Side-chain substitutions in an antibody Fv against a Micromonospora protein

The target was the flavin reductase like domain-containing protein from Micromonospora.

Target sequence, possibly a single domain: MTQRHAPLKPLWVCTADLLNWPCENAKLELVADYEHDRRHLAVDLTALMRQATDDLTRLYSEPPDPAEMHIRFLGWLRSVRNV

Starting Fv, with heavy (H:) and light (L:) chains each numbered sequentially: VH: QVQLVQSGAEVKKPGASVKVSCKASGYTFTDYIMHWVRQAPGQGLEWVGWIAIDENGAFYAQKFRGRVTMTRDTSISTAYMELSRLRSDDTAVYYCARNLGKVADGPFAYWGRGTLVTVSS VL: QAVLTQPPSVSGAPGQRVTISCTGSSSNTGRKYPVHWYQQLPGTAPKLLIYGNNKRPSGVPDRFSGSKSGTSASLAITGLQAEDEADYYCQSYDNSYHAAVFGGGTQLTVL

All structures and binding outcomes here were computed, and none was measured by experiment.

1. H:I33E, in CDR-H1, made the starting design a far poorer predicted binder. The isoleucine had only grazed target L59, yet with glutamate the Fv could no longer be placed reliably on the target. So slight a contact hardly explained the loss, although a charge beside a leucine may have been costly to bury. The starting design remained the running best.

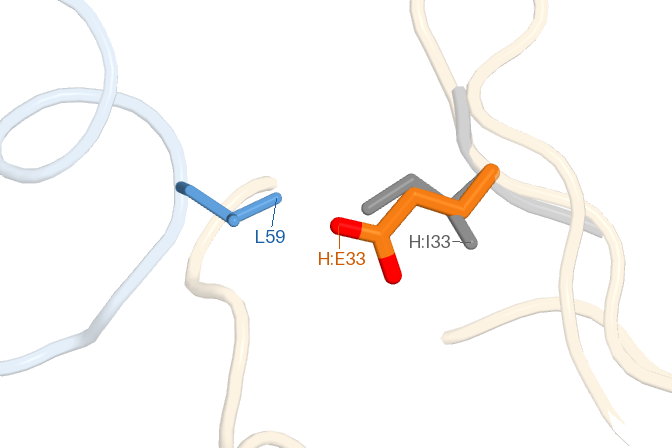
H:I33E laid onto the earlier pose near target L59, with the old side chain gray, the new one orange and the target blue. Throughout, dashed lines are the polar contacts of just the one model drawn; a bond that most other predictions lack is treated as absent in the text.

2. L:Y93W, in CDR-L3, left computed binding about level. Tryptophan rested against target Y60 as the tyrosine had, and elsewhere H:E55 came into contact with target P10. The larger ring apparently offered nothing that the smaller one lacked, and tyrosine was retained.

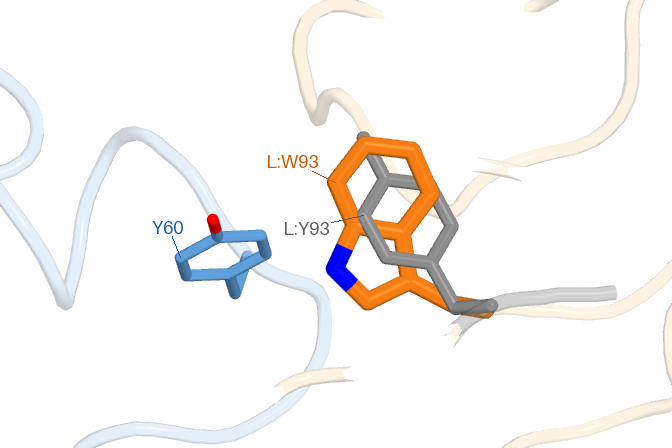
L:Y93W beside target Y60.

3. With H:D105P, in CDR-H3, computed binding went down sharply. The aspartate had lain against target Y60 and S61, hydrogen bonding to both the backbone and the side chain of that serine. The proline variant had no dependable pose. Proline has no polar side chain for such bonds and also constrains the backbone, so either property could have been responsible. The substitution was dropped.

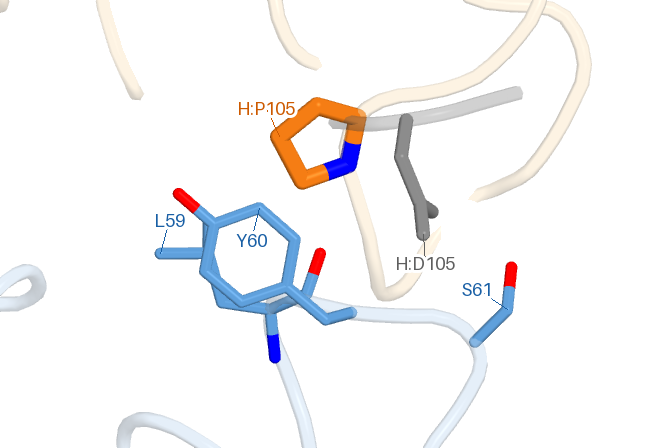
H:D105P overlaid on the earlier pose, with target L59, Y60 and S61.

4. L:H98V, in CDR-L3, ranked far worse than the running best and was discarded. Histidine had touched target L11 and Y60 and formed a hydrogen bond with the latter, whereas valine left the binding mode uncertain. A short, nonpolar branch probably could replace neither the reach of the ring nor its polar nitrogen.

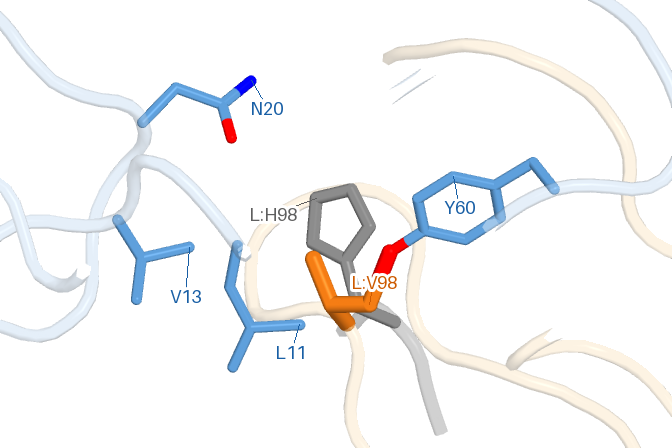
L:H98V among target L11, V13, N20 and Y60.

5. H:F59Y/H:D105G was predicted to diminish binding greatly. In CDR-H2, H:F59 had covered target L11 and V13, and tyrosine added a hydroxyl near that nonpolar patch. Glycine removed the side chain that had engaged target S61. No convincing complex emerged, and this round alone could not apportion the damage. Neither substitution was kept.

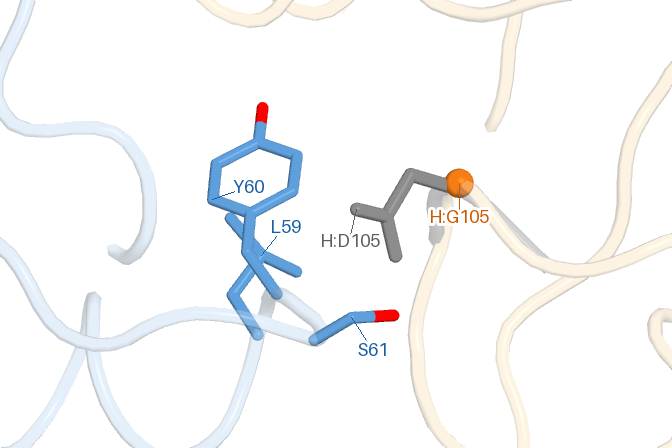
H:D105G superimposed on the earlier pose, with target L59, Y60 and S61.

6. H:A104R/L:Y93K gave a poorer predicted binder and was set aside. H:A104, in CDR-H3, had nestled against target L59 and Y60, its backbone hydrogen bonded to that of the leucine, while L:Y93 also met target Y60. The variant's placement was unreliable. Long, positively charged side chains may have suited this largely hydrophobic spot badly, but their separate effects were unknown.

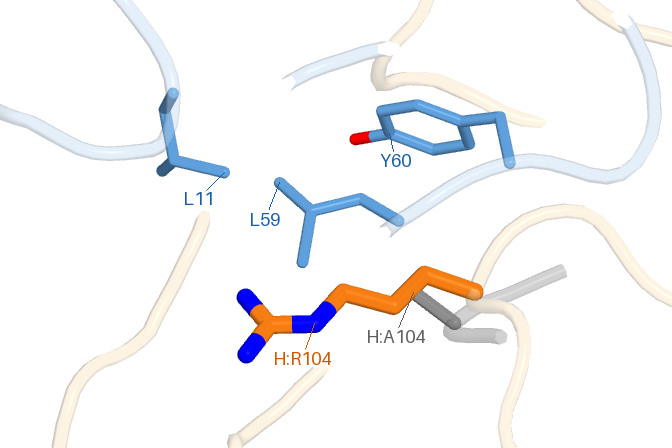
H:A104R with target L11, L59 and Y60.

7. H:A52I, in CDR-H2, was predicted to boost binding. Both alanine and isoleucine sat against target P10, so the position kept the same partner. The larger hydrocarbon side chain plausibly covered the proline ring more fully, burying nonpolar surface without introducing a group that needed a hydrogen bond. This variant became the running best.

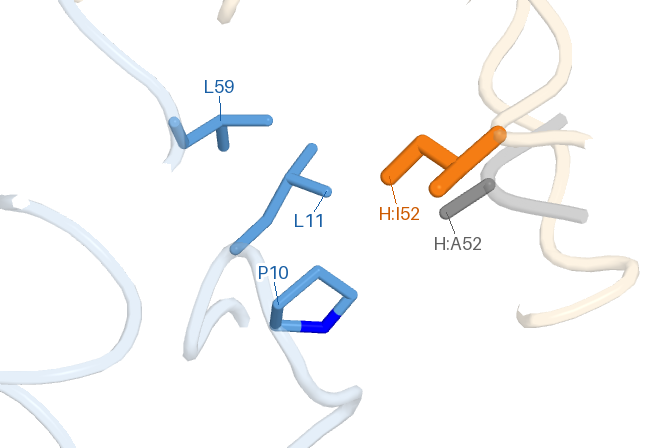
H:A52I with target P10, L11 and L59.

8. H:D105G, now made alone on the design carrying H:I52, ranked far worse. The aspartate had supplied hydrogen bonds to target S61 and contact with target Y60, and without it there was no trustworthy pose. Glycine may also have loosened the loop. This suggested that H:D105G could have accounted for the loss in round 5, leaving the effect of H:F59Y open. The aspartate stayed.

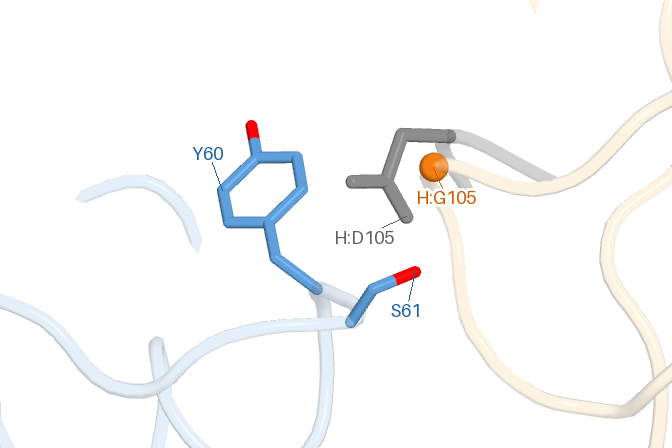
H:D105G laid onto the earlier pose beside target Y60 and S61.

9. Computed binding went down steeply with L:H98I, which was not adopted. In place of the histidine's contacts with target L11 and Y60, there was again no well-defined complex. Isoleucine is larger than valine and still failed, which pointed to a need for the flat ring or its hydrogen bond to target Y60, beyond hydrophobic bulk alone.

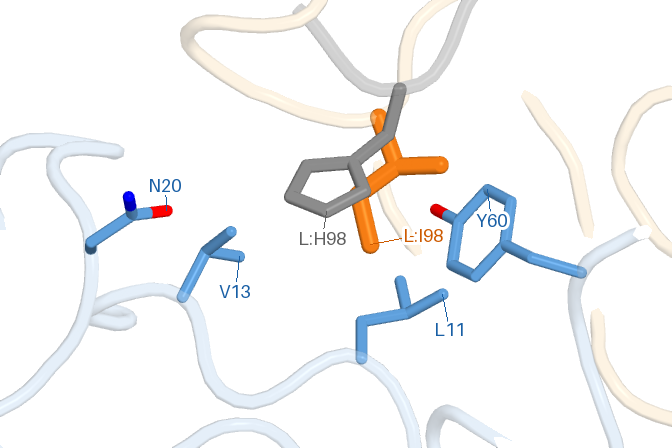
L:H98I among target L11, V13, N20 and Y60.

10. L:Y93T ranked about the same as the running best. Tyrosine had leaned on target Y60, while the smaller threonine only brushed it. Since both enlarging and shrinking this side chain made little difference, its contact seemed to contribute little in these designs. The running best kept its tyrosine.

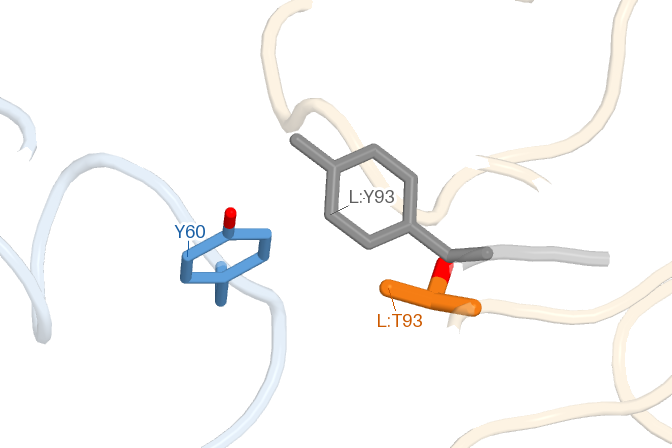
L:Y93T beside target Y60.

11. H:A104S was predicted to diminish binding. Serine preserved the backbone hydrogen bond and the contact with target L59, but lost the alanine's contact with target Y60. A plain methyl group probably fitted beside the leucine and the aromatic ring better than a hydroxyl that prefers water. Alanine was retained.

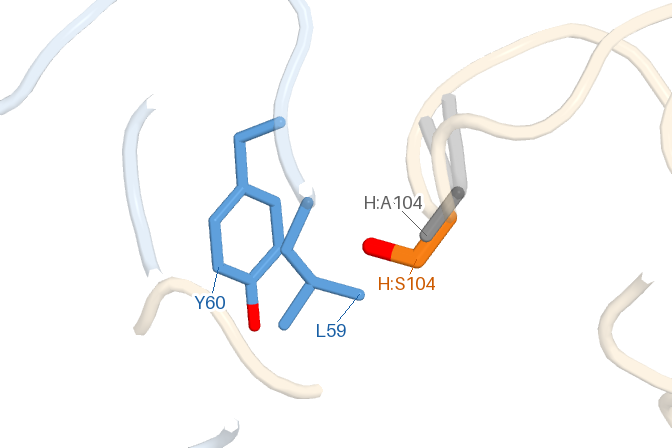
H:A104S next to target L59 and Y60.

12. H:F59R/H:D105E was a much poorer predicted binder and went no further. In the running best, H:F59 lay against target L11, V13 and L18, an unpromising setting for a charged arginine. Glutamate kept the charge of H:D105, but its extra methylene may have pushed the carboxylate out of register with target S61. The pose was uncertain, and either substitution could have caused the loss.

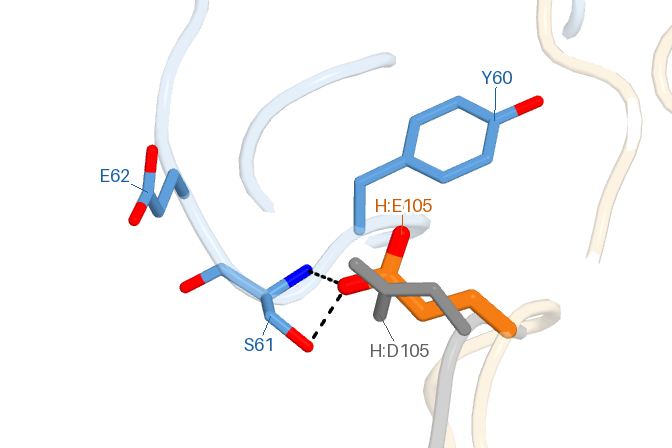
H:D105E with target Y60, S61 and E62.

13. H:W50V, in CDR-H2, sent computed binding far down. The broad indole had spanned target L11 and L59, which are distant in sequence, and the valine variant found no reliable placement. Valine is hydrophobic too, but was probably too small to bridge those leucines. The tryptophan remained.

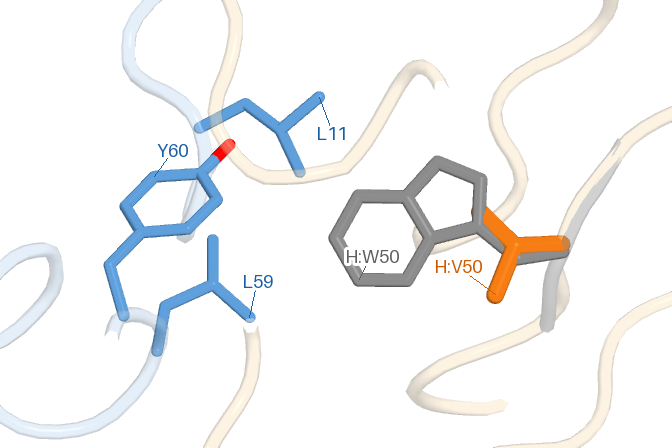
H:W50V overlaid on the earlier pose, with target L11, L59 and Y60.

14. H:W50Y/H:D105N ranked far worse and was rejected. Tyrosine offered a smaller ring where tryptophan had met target L11 and L59. Asparagine kept the aspartate's shape but removed its charge and exchanged an acceptor for a donor, possibly upsetting the bonds to target S61. Although both substitutions were conservative, together they gave no credible pose, and neither could be blamed individually.

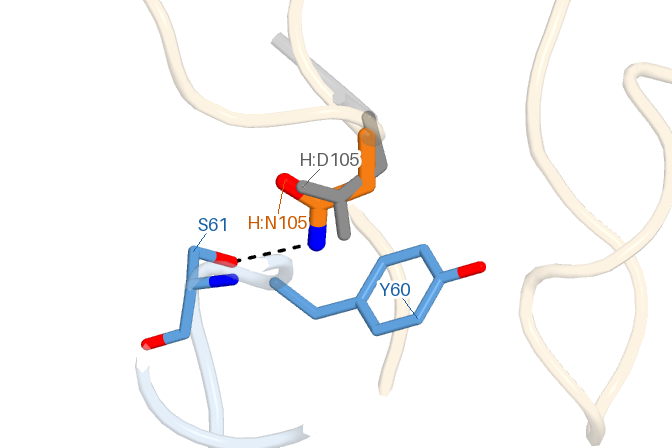
H:D105N beside target Y60 and S61.

15. H:F59N/H:D105F was predicted to diminish binding severely. A small polar amide replaced the ring on target L11, V13 and L18, while a bulky nonpolar ring replaced the hydrogen-bonding partner of target S61. Each looked mismatched to its surroundings, though the unresolved complex could not show which mattered more. The running best was unchanged.

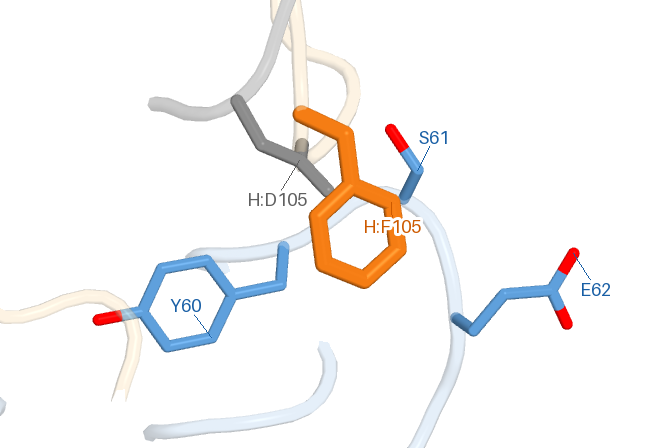
H:D105F superimposed on the earlier pose, with target Y60, S61 and E62.

16. With H:V103Y/L:P34K, computed binding went up. In CDR-H3, valine had touched target L59, Y60 and S61, and the longer tyrosine traded the leucine for target R58 while keeping the others. In CDR-L1, proline had made no lasting contact, whereas lysine just reached target E62. Broader aromatic packing and a weak charge attraction were both plausible contributors, but neither substitution was tested alone. Both entered the running best.

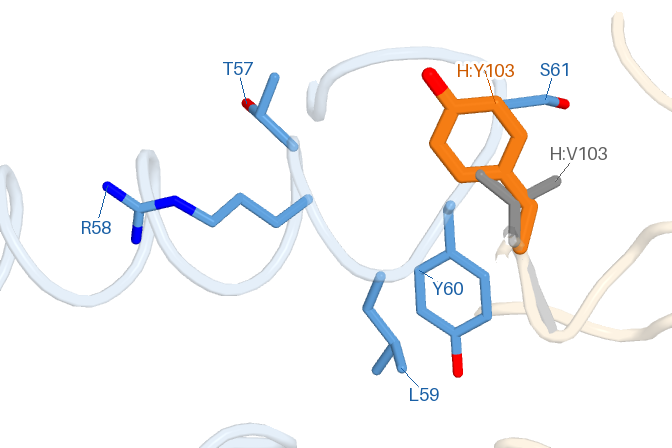
H:V103Y with target T57, R58, L59, Y60 and S61.

17. H:G57V, in CDR-H2, produced a better predicted binder. Glycine had made no consistent contact with the target, but valine settled against target L8. This probably extended the hydrophobic surface that the same CDR already buried along target P10, L11 and V13. The substitution was carried forward.

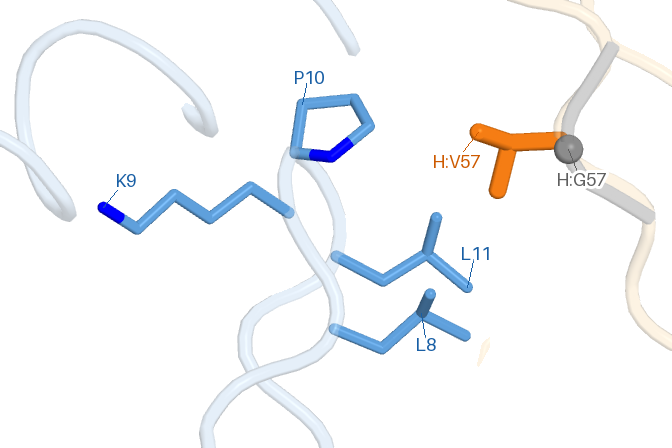
H:G57V with target L8, K9, P10 and L11.

18. L:S96L/L:H98W, both in CDR-L3, ranked far worse. Serine had skimmed target N20, and leucine found no steady partner. Tryptophan gained a hydrogen bond to target N20 and still touched target Y60, but gave up the histidine's packing on target L11 and its hydrogen bonds to that residue's backbone and to target Y60. Elsewhere, L:Y93 lost its hydrogen bond and packing with target Y60, and H:D105 its packing with target S61. The bulky indole may have disturbed its neighbours, although a role for the leucine could not be excluded. Neither substitution was kept.

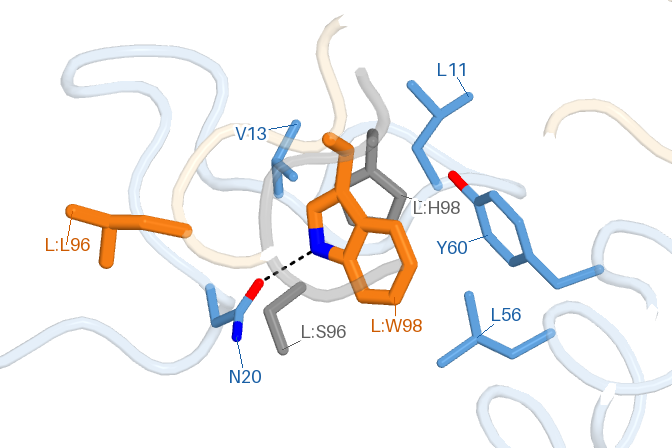
L:S96L/L:H98W with target L11, V13, N20, L56 and Y60.

The best design overall came from round 17. It carried H:A52I/H:G57V/H:V103Y/L:P34K, had a confidently modelled interface and was a far better predicted binder than the start.

Final sequence: VH: QVQLVQSGAEVKKPGASVKVSCKASGYTFTDYIMHWVRQAPGQGLEWVGWIIIDENVAFYAQKFRGRVTMTRDTSISTAYMELSRLRSDDTAVYYCARNLGKYADGPFAYWGRGTLVTVSS VL: QAVLTQPPSVSGAPGQRVTISCTGSSSNTGRKYKVHWYQQLPGTAPKLLIYGNNKRPSGVPDRFSGSKSGTSASLAITGLQAEDEADYYCQSYDNSYHAAVFGGGTQLTVL

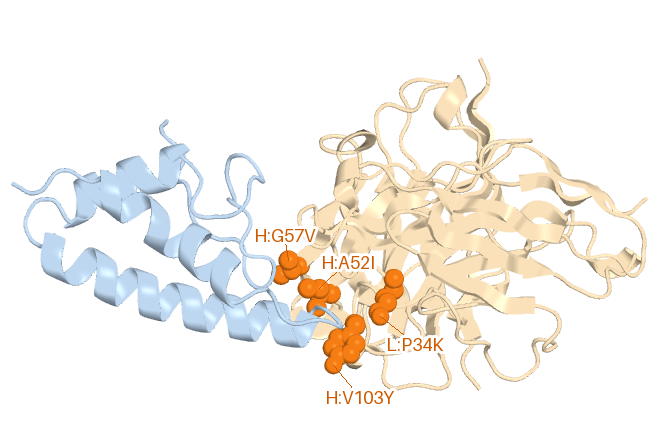
The whole final complex, with the target pale blue, the binder pale orange and the side chains that differ from the start as orange spheres.

Against this target, the predictions favored hydrophobic coverage of the loop bearing target L8, P10, L11 and V13. That meant branched nonpolar side chains at H:I52 and H:V57, and a large aromatic at H:W50 to bridge target L11 and L59. H:F59 also suited this patch, although it was only ever changed together with H:D105.

Around target L59, Y60 and S61, they favored precisely placed hydrogen bonds: aspartate at H:D105 for the serine, histidine at L:H98 for the tyrosine and the backbone of target L11, and a small nonpolar H:A104 pairing backbone to backbone with target L59. H:Y103 and L:K34, reaching toward target R58 and E62, were favored as a pair, while L:Y93 tolerated both tryptophan and threonine.

The predictions argued against replacing H:D105 or L:H98, since every variant that did so ranked far worse. They also disfavored shrinking H:W50, putting a negative charge at H:I33 and making H:A104 polar.